User: The site centres on a glycine in one of the target's strands, a residue with no side chain to grip. The target is a cupin domain-containing protein from Halodesulfovibrio, and the binder is a nanobody.

Target sequence: MHKSSILKNAVFNPDRVHERLIHESENAKIKSLHIKAGQEIPVQERKELGETMIVVLSGEGQLLGKHGVLDTLVRGDVVVADLRVPHGLRAKRDMTILASYTPAQENQEEL

Starting nanobody: QVQLVESGGGLVQPGRSLRLSCAASGYTVSLYRAAWYRQAPGKQRELVASIFADSGTFYADSVKGRFTISRDNGKNTVYLQMNSLKPEDTAVYYCNVGGGKYWGQGTQVTVSS

Co-folded model of the target and the binder:
């Protein structure tokens, strides 16, 4: 049993998106993403089967798809996506995200 | 191999303008986010402006209305037009791509009378 306080201990890197691993098992990978205003996680898709759940814990930004901005995101919003569907995130204000991947994905460098 | 070469810095008087250029190779600036950062002596490097793949932009509050980021996809080059320069804009300006992964060597901008 593990507890993590994502918002209390949020740290932003001015030069790049900062991520922290919260949990990893064969069943799931869970991390937090800390995206300063003006940074983004670029649109990409994975080759493997799986789902991601993205929860906006604070801040606001944009959900990105293959052809541009799909929607705005604010605190409390949840995005569930097939990992093979192109998706990304852009921060309008400093934004903290909880991201979960099921099953756990190897060689993951961003979303 | 990604290479970024900044140019266009110099010494200018307050109120004047400069245009910075970042020529990229090994990285296609039209497909991804590109950014300008600056670092003043004794301070942390800060984001000045971003231009995104969809041509959306972001500006730090301290430069909004004075600076404009743009790109020329045919030249694979990112620009920063800096108008109404202030002494507080004095810094080394860096081009960045790859989400913080690739940086140029920087170009000095000095604004003083």
């Amino acid at each position: 049993m593990h507890k993590s306080s994502i918002l209390k201990n949020a740290v932003f890197n001015p030069d790049r998106v900062h991520e922290r691993l919260i949990h990893e098992s064969e069943n799931a990978k869970i991390k937090s993403l800390h995206i300063k205003a003006g940074q983004e996680i670029p649109v990409q898709e994975r080759k493997e089967l799986g789902e991601t759940m993205i929860v906006v814990l604070s801040g606001e930004g944009q959900l990105l798809g293959k052809h541009g901005v799909l929607d705005t995101l604010v605190r409390g919003d949840v995005v569930v996506a097939d990992l093979r569907v192109p998706h990304g995130l852009r921060a309008k204000r400093d934004m903290t995200i909880l991201a979960s991947y099921t099953p756990a994905q190897e060689n993951q460098e961003e979303l | 191999q990604v290479q970024l070469v900044e140019s266009g810095g110099g010494l200018v008087q307050p109120g004047r303008s400069l245009r910075l250029s970042c020529a990229a190779s090994g990285y296609t600036v039209s497909l991804y986010r590109a950014a300008w950062y600056r670092q003043a002596p004794g301070k942390q490097r800060e984001l000045v402006a971003s231009i995104f793949a969809d041509s959306g932009t972001f500006y730090a509050d301290s430069v909004k209305g004075r600076f404009t980021i743009s790109r020329d996809n045919g030249k694979n080059t990112v620009y920063l037009q800096m108008n109404s320069l202030k002494p507080e804009d004095t810094a080394v300006y860096y081009c960045n791509v790859g989400g913080g992964k690739y940086w140029g060597q920087g170009t000095q901008v000095t604004v003083s009378s």

How does the nanobody hold such a spot?

Expert: It uses the backbone. Every structure and binding change here is a computed prediction, with no measurement behind it. Numbering runs sequentially along each chain, without an antibody scheme.

The glycine is the target's Gly38. The binder's Arg33 and Ser50 hydrogen-bond to its backbone, while Leu47, Phe52 and Phe58 lie against it. Nearby, the binder's Asp54 forms a salt bridge with the target's Arg90. The nanobody's framework holds a target loop, surrounding Asp15 with Tyr37, Arg45 and Trp103.

Each step is compared with the reference, the best design up to that point.

User: What does Phe58Trp with Asn96Thr do?

Expert: The pair scores about level with the reference, which stays. In CDR2, Trp58 covers the target's Ala37 and Gly38 as phenylalanine does, and adds a hydrogen bond to the backbone of Lys92. The binder's Tyr37 also settles against the target's Pro14, while CDR3 position 96 loses a faint contact with Asp15. A larger ring seems to fit, without a net gain for the pair.

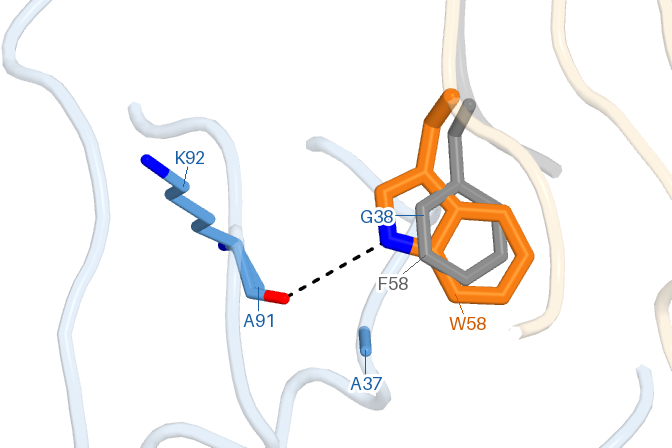
Phe58Trp beside the target's Ala37, Gly38 and Lys92, with the old side chain gray, the new one orange and target residues blue. Here and below, any dashes link polar atoms that lie close in one sampled model; the discussion ignores those that don't recur across predictions.

User: And Phe58Ile with Asn96Val?

Expert: That is expected to hurt badly, and the nanobody has no reliable placement. Branched isoleucine may cover the target's Ala37 and Gly38 less well than a flat ring, but Val96 could share the blame.

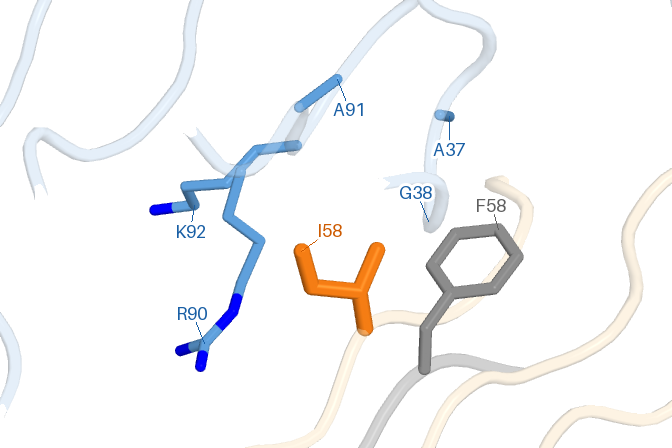
Phe58Ile near the target's Ala37, Gly38 and Lys92.

User: What about Arg33Tyr with Phe58Tyr?

Expert: This is a far poorer predicted binder, with an uncertain binding mode. Arg33, in CDR1, normally bonds to the target's Gly38 backbone and lies along Glu40. Tyrosine removes a positive charge beside that acid, a plausible cost, though the new hydroxyl at 58 cannot be judged separately.

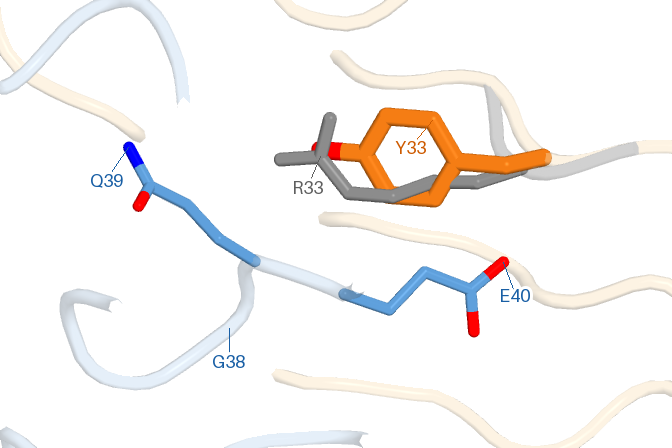
Arg33Tyr, overlaid on the reference pose, by the target's Gly38, Gln39 and Glu40.

User: How do Phe52Val and Gly99Ile fare?

Expert: Together they score below the reference, and the complex is too uncertain to read. Phe52, in CDR2, spans the target's Gly38, Glu40 and Arg90, which valine is probably too short to do. Isoleucine also adds bulk where CDR3 skims Asp15 and Arg16, so either substitution could be responsible.

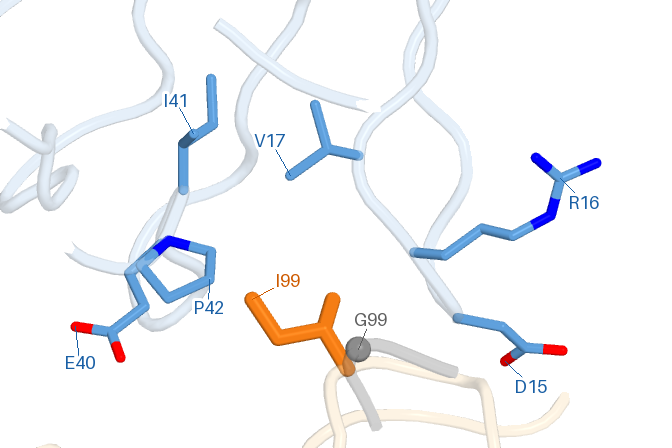
Gly99Ile, overlaid on the reference pose, near the target's Asp15, Arg16, Glu40 and Pro42.

User: What happens with Phe52Trp alone?

Expert: It is predicted to bind much more weakly, and no dependable pose emerges. The space among the target's Gly38, Glu40 and Arg90 apparently suits phenylalanine's shape, and being aromatic is not enough.

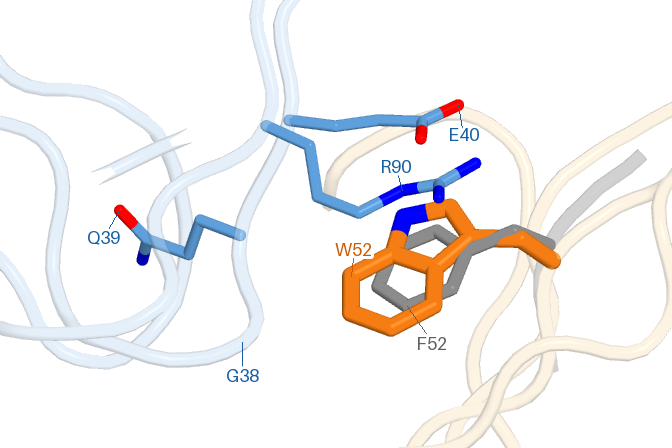
Phe52Trp among the target's Gly38, Glu40 and Arg90.

User: And Gly100Ala?

Expert: It is expected to reduce affinity sharply, leaving the docking unresolved. Gly100, in CDR3, only grazes the target's Asp15 and Arg16, so lost contacts explain little. Perhaps there is no room for a methyl group, or the loop needs backbone angles that favor glycine.

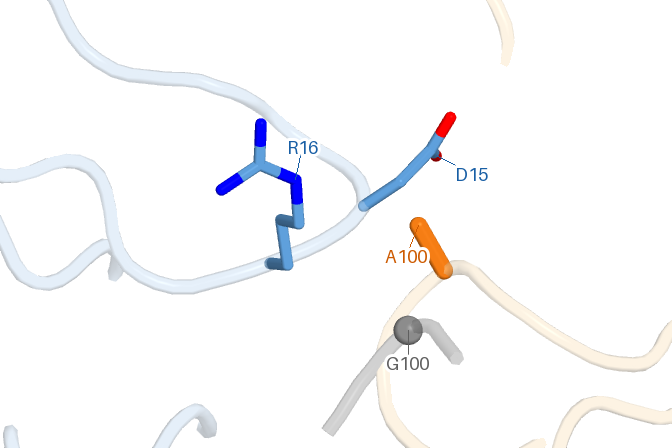
Gly100Ala next to the target's Asp15 and Arg16.

User: What about Ala53Ser with Gly99Ser?

Expert: The variant is a poorer predicted binder and cannot be placed with confidence. Ala53, in CDR2, has no lasting contact with the target, and Gly99 only brushes it. The contacts do not explain the loss.

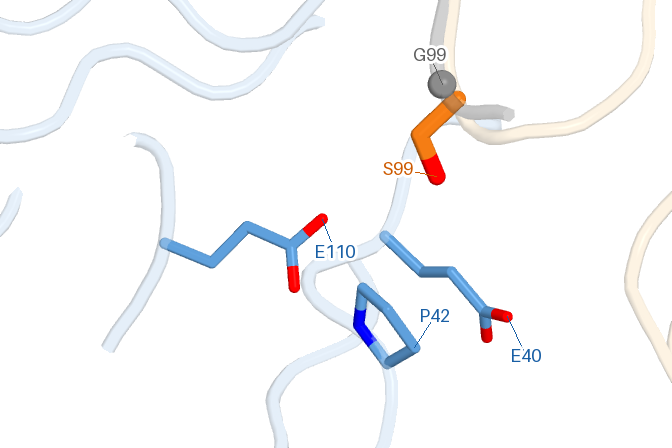
Gly99Ser near the target's Glu40, Pro42 and Glu110.

User: What does Phe58Val do by itself?

Expert: It scores far below the reference, again without a trustworthy pose. This isolates position 58, and suggests that the exposed backbone around the target's Ala37 and Gly38 needs a broad cover that valine cannot supply.

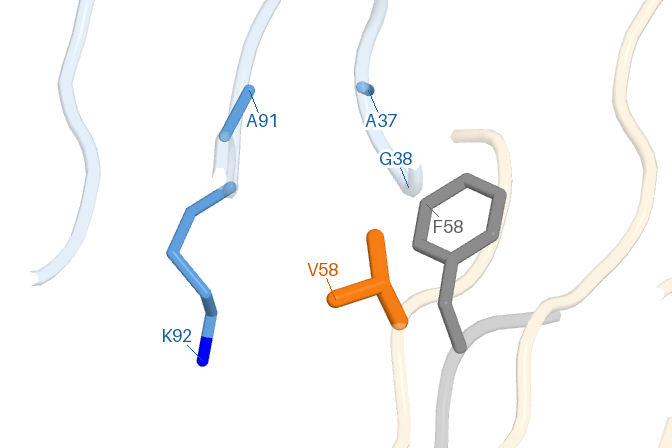
Phe58Val beside the target's Ala37, Gly38 and Lys92.

User: And Gly99Ser with Lys101Asp?

Expert: The pair is expected to enhance affinity and becomes the reference. Lys101, in CDR3, makes no stable contact, whereas Asp101 forms a salt bridge with the target's Arg16. Ser99 remains peripheral, brushing Glu40 as well as Asp15 and Arg16. Turning a like charge into an opposite one is the likely benefit, although this step does not separate the substitutions.

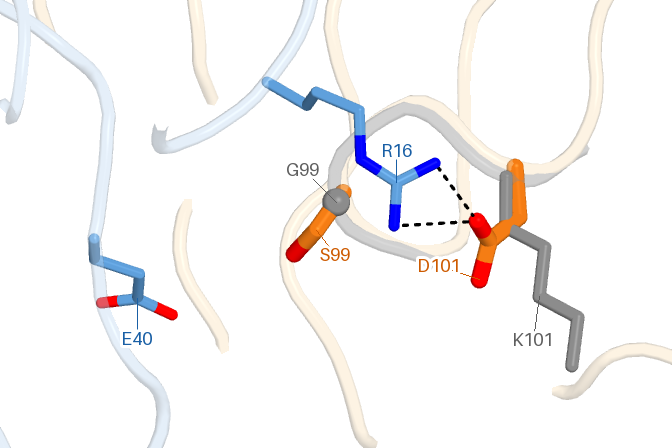
Gly99Ser and Lys101Asp with the target's Arg16 and Glu40.

User: How does Tyr32His do?

Expert: It is a better predicted binder and is carried forward. Neither side chain at this CDR1 position keeps contact with the target, so any effect is presumably indirect, perhaps on the loop that presents Arg33.

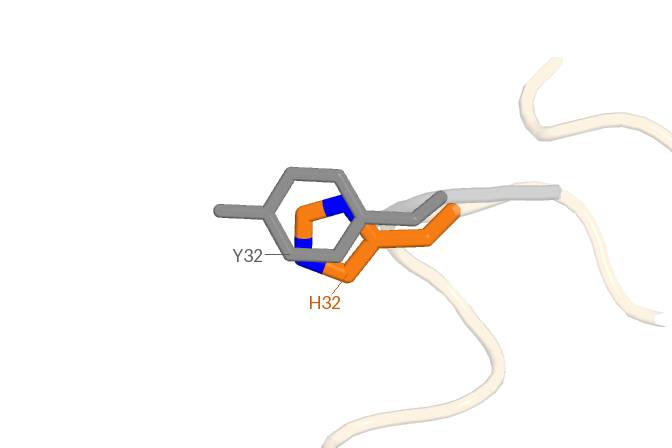
Tyr32His, with no target residue close enough to draw.

User: What about Asp101Ser?

Expert: It is expected to hurt, so Asp101 stays. The salt bridge to the target's Arg16 dwindles to a glancing contact. Serine is small and polar but uncharged, which supports the idea that the negative charge itself matters.

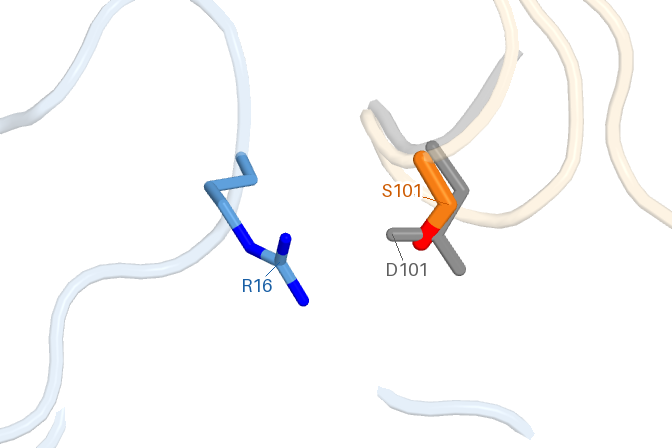
Asp101Ser facing the target's Arg16.

User: And Gly100Glu?

Expert: It is predicted to bind far more weakly, with no settled placement. In the current reference, Gly100 hydrogen-bonds to the target's Arg16 through its own backbone. An acid might seem suited to that arginine, but as with alanine, adding a side chain probably disturbs the loop's close approach.

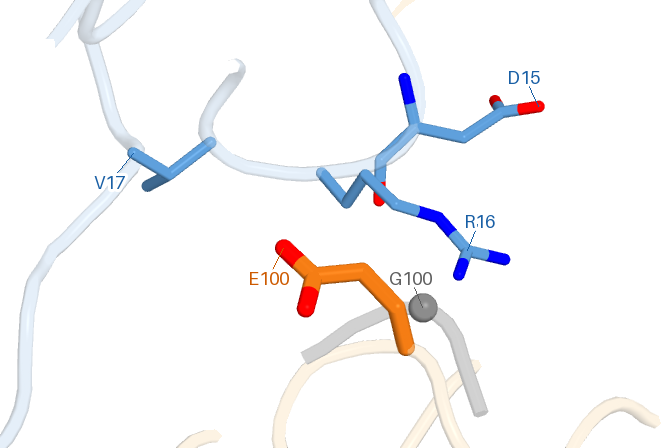
Gly100Glu by the target's Asp15, Arg16 and Val17.

User: What does Gly56Asp do?

Expert: It is expected to help, and the variant takes over as the reference. Gly56, in CDR2, has no regular partner, but aspartate forms salt bridges with the target's Arg90 and Lys92. It joins the binder's Asp54 at this basic patch, so complementary charge is a natural explanation.

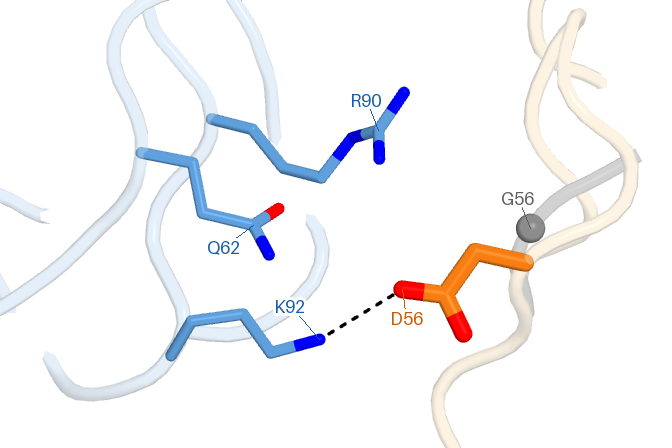
Gly56Asp with the target's Gln62, Arg90 and Lys92.

User: How about Gly100Gln?

Expert: It scores far below the reference, and its pose is unreliable. Small, acidic and neutral polar replacements all fare badly here. That points to a need for glycine itself where the backbone meets the target's Arg16.

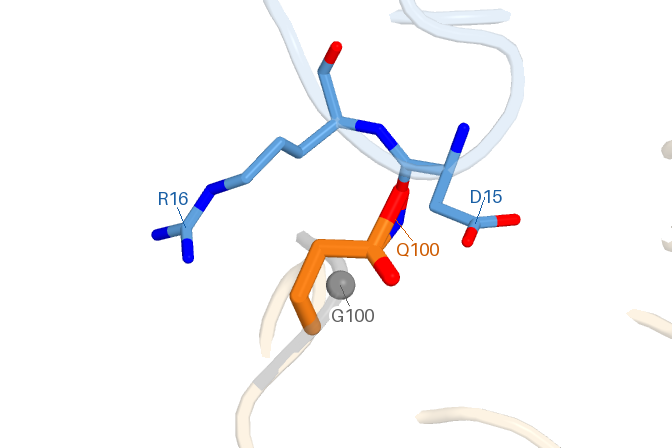
Gly100Gln next to the target's Asp15 and Arg16.

User: And Thr28Pro with Ser99Asn?

Expert: This variant is predicted to bind more tightly, and both substitutions are kept. Position 28, in CDR1, makes no steady contact before or after, and Asn99 skims the target's Asp15, Arg16, Glu40 and Pro42 just as serine does. Proline might stiffen its loop, but the contacts identify no cause.

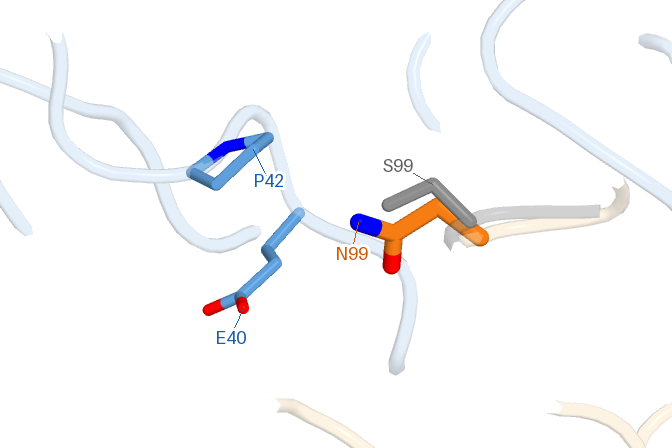
Ser99Asn near the target's Glu40 and Pro42.

User: What about Arg33Tyr with Phe58Val?

Expert: The combination is expected to reduce affinity greatly. Tyr33 keeps a hydrogen bond to the target's Gly38 backbone and rests on Gly38 and Glu40, while Val58 touches Ala37, Gly38 and Lys92. The binder's Ser50 also presses on Gly38, and its Asp61 gains a salt bridge with the target's Arg93.

These contacts do not account for the loss, so a fuller set need not mean a better fit. Val58 is damaging alone in an earlier design, which leaves the share of Tyr33 unclear.

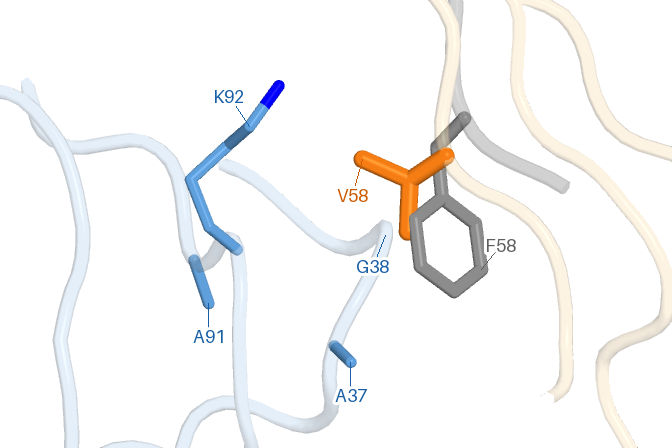
Phe58Val against the target's Ala37, Gly38 and Lys92.

User: And Arg33Lys?

Expert: It is a poorer predicted binder, so arginine stays. Lysine keeps the charge and the contact with the target's Glu40, but loses the hydrogen bond to Gly38. Arginine's longer reach and broad guanidinium group probably let it serve both partners.

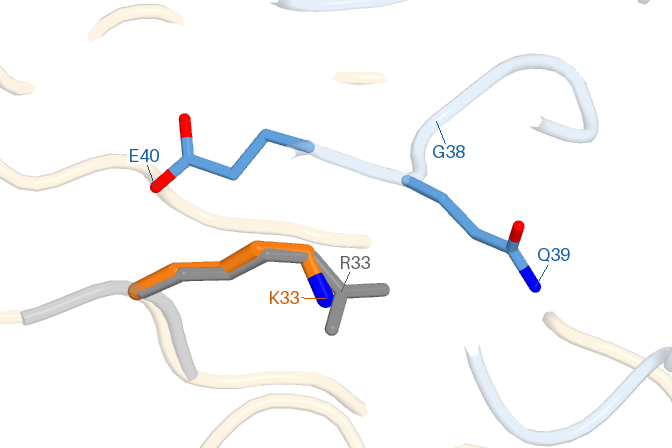
Arg33Lys beside the target's Gly38, Gln39 and Glu40.

User: Which design comes out best overall?

Expert: The one carrying Thr28Pro, Tyr32His, Gly56Asp, Gly99Asn and Lys101Asp. It scores far above the starting nanobody, and its interface is predicted with confidence.

Final nanobody: QVQLVESGGGLVQPGRSLRLSCAASGYPVSLHRAAWYRQAPGKQRELVASIFADSDTFYADSVKGRFTISRDNGKNTVYLQMNSLKPEDTAVYYCNVGNGDYWGQGTQVTVSS

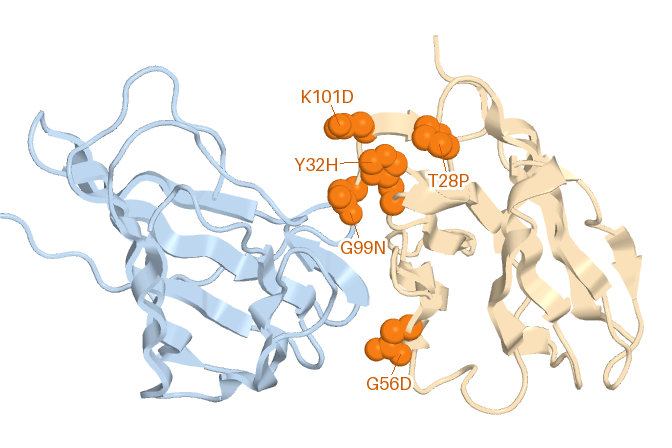
The final complex, with the target pale blue, the binder pale orange and the side chains that differ from the start as orange spheres.

User: What does this target want from a binder?

Expert: The predictions favor a close fit around the target's Gly38, flanked by acids that meet its basic residues. On the binder, that means arginine at 33 and Ser50 to bond with the glycine's backbone, phenylalanine at 52, and a broad ring at 58, where tryptophan also seems tolerated. Aspartates at 54 and 56 meet the target's Arg90, with Asp56 also reaching Lys92. Aspartate at 101 pairs with Arg16, and glycine at 100 lets the backbone approach that same arginine.

The framework's Tyr37, Gln44, Arg45 and Trp103 hold the target's Pro14 and Asp15, although no step varies them. The binder's Pro28, His32 and Asn99 belong to the favored design without clear roles in its contacts.

The predictions argue against giving position 100 a side chain, putting small branched residues at 58, enlarging Phe52, swapping Arg33 for lysine, or removing the negative charge at 101.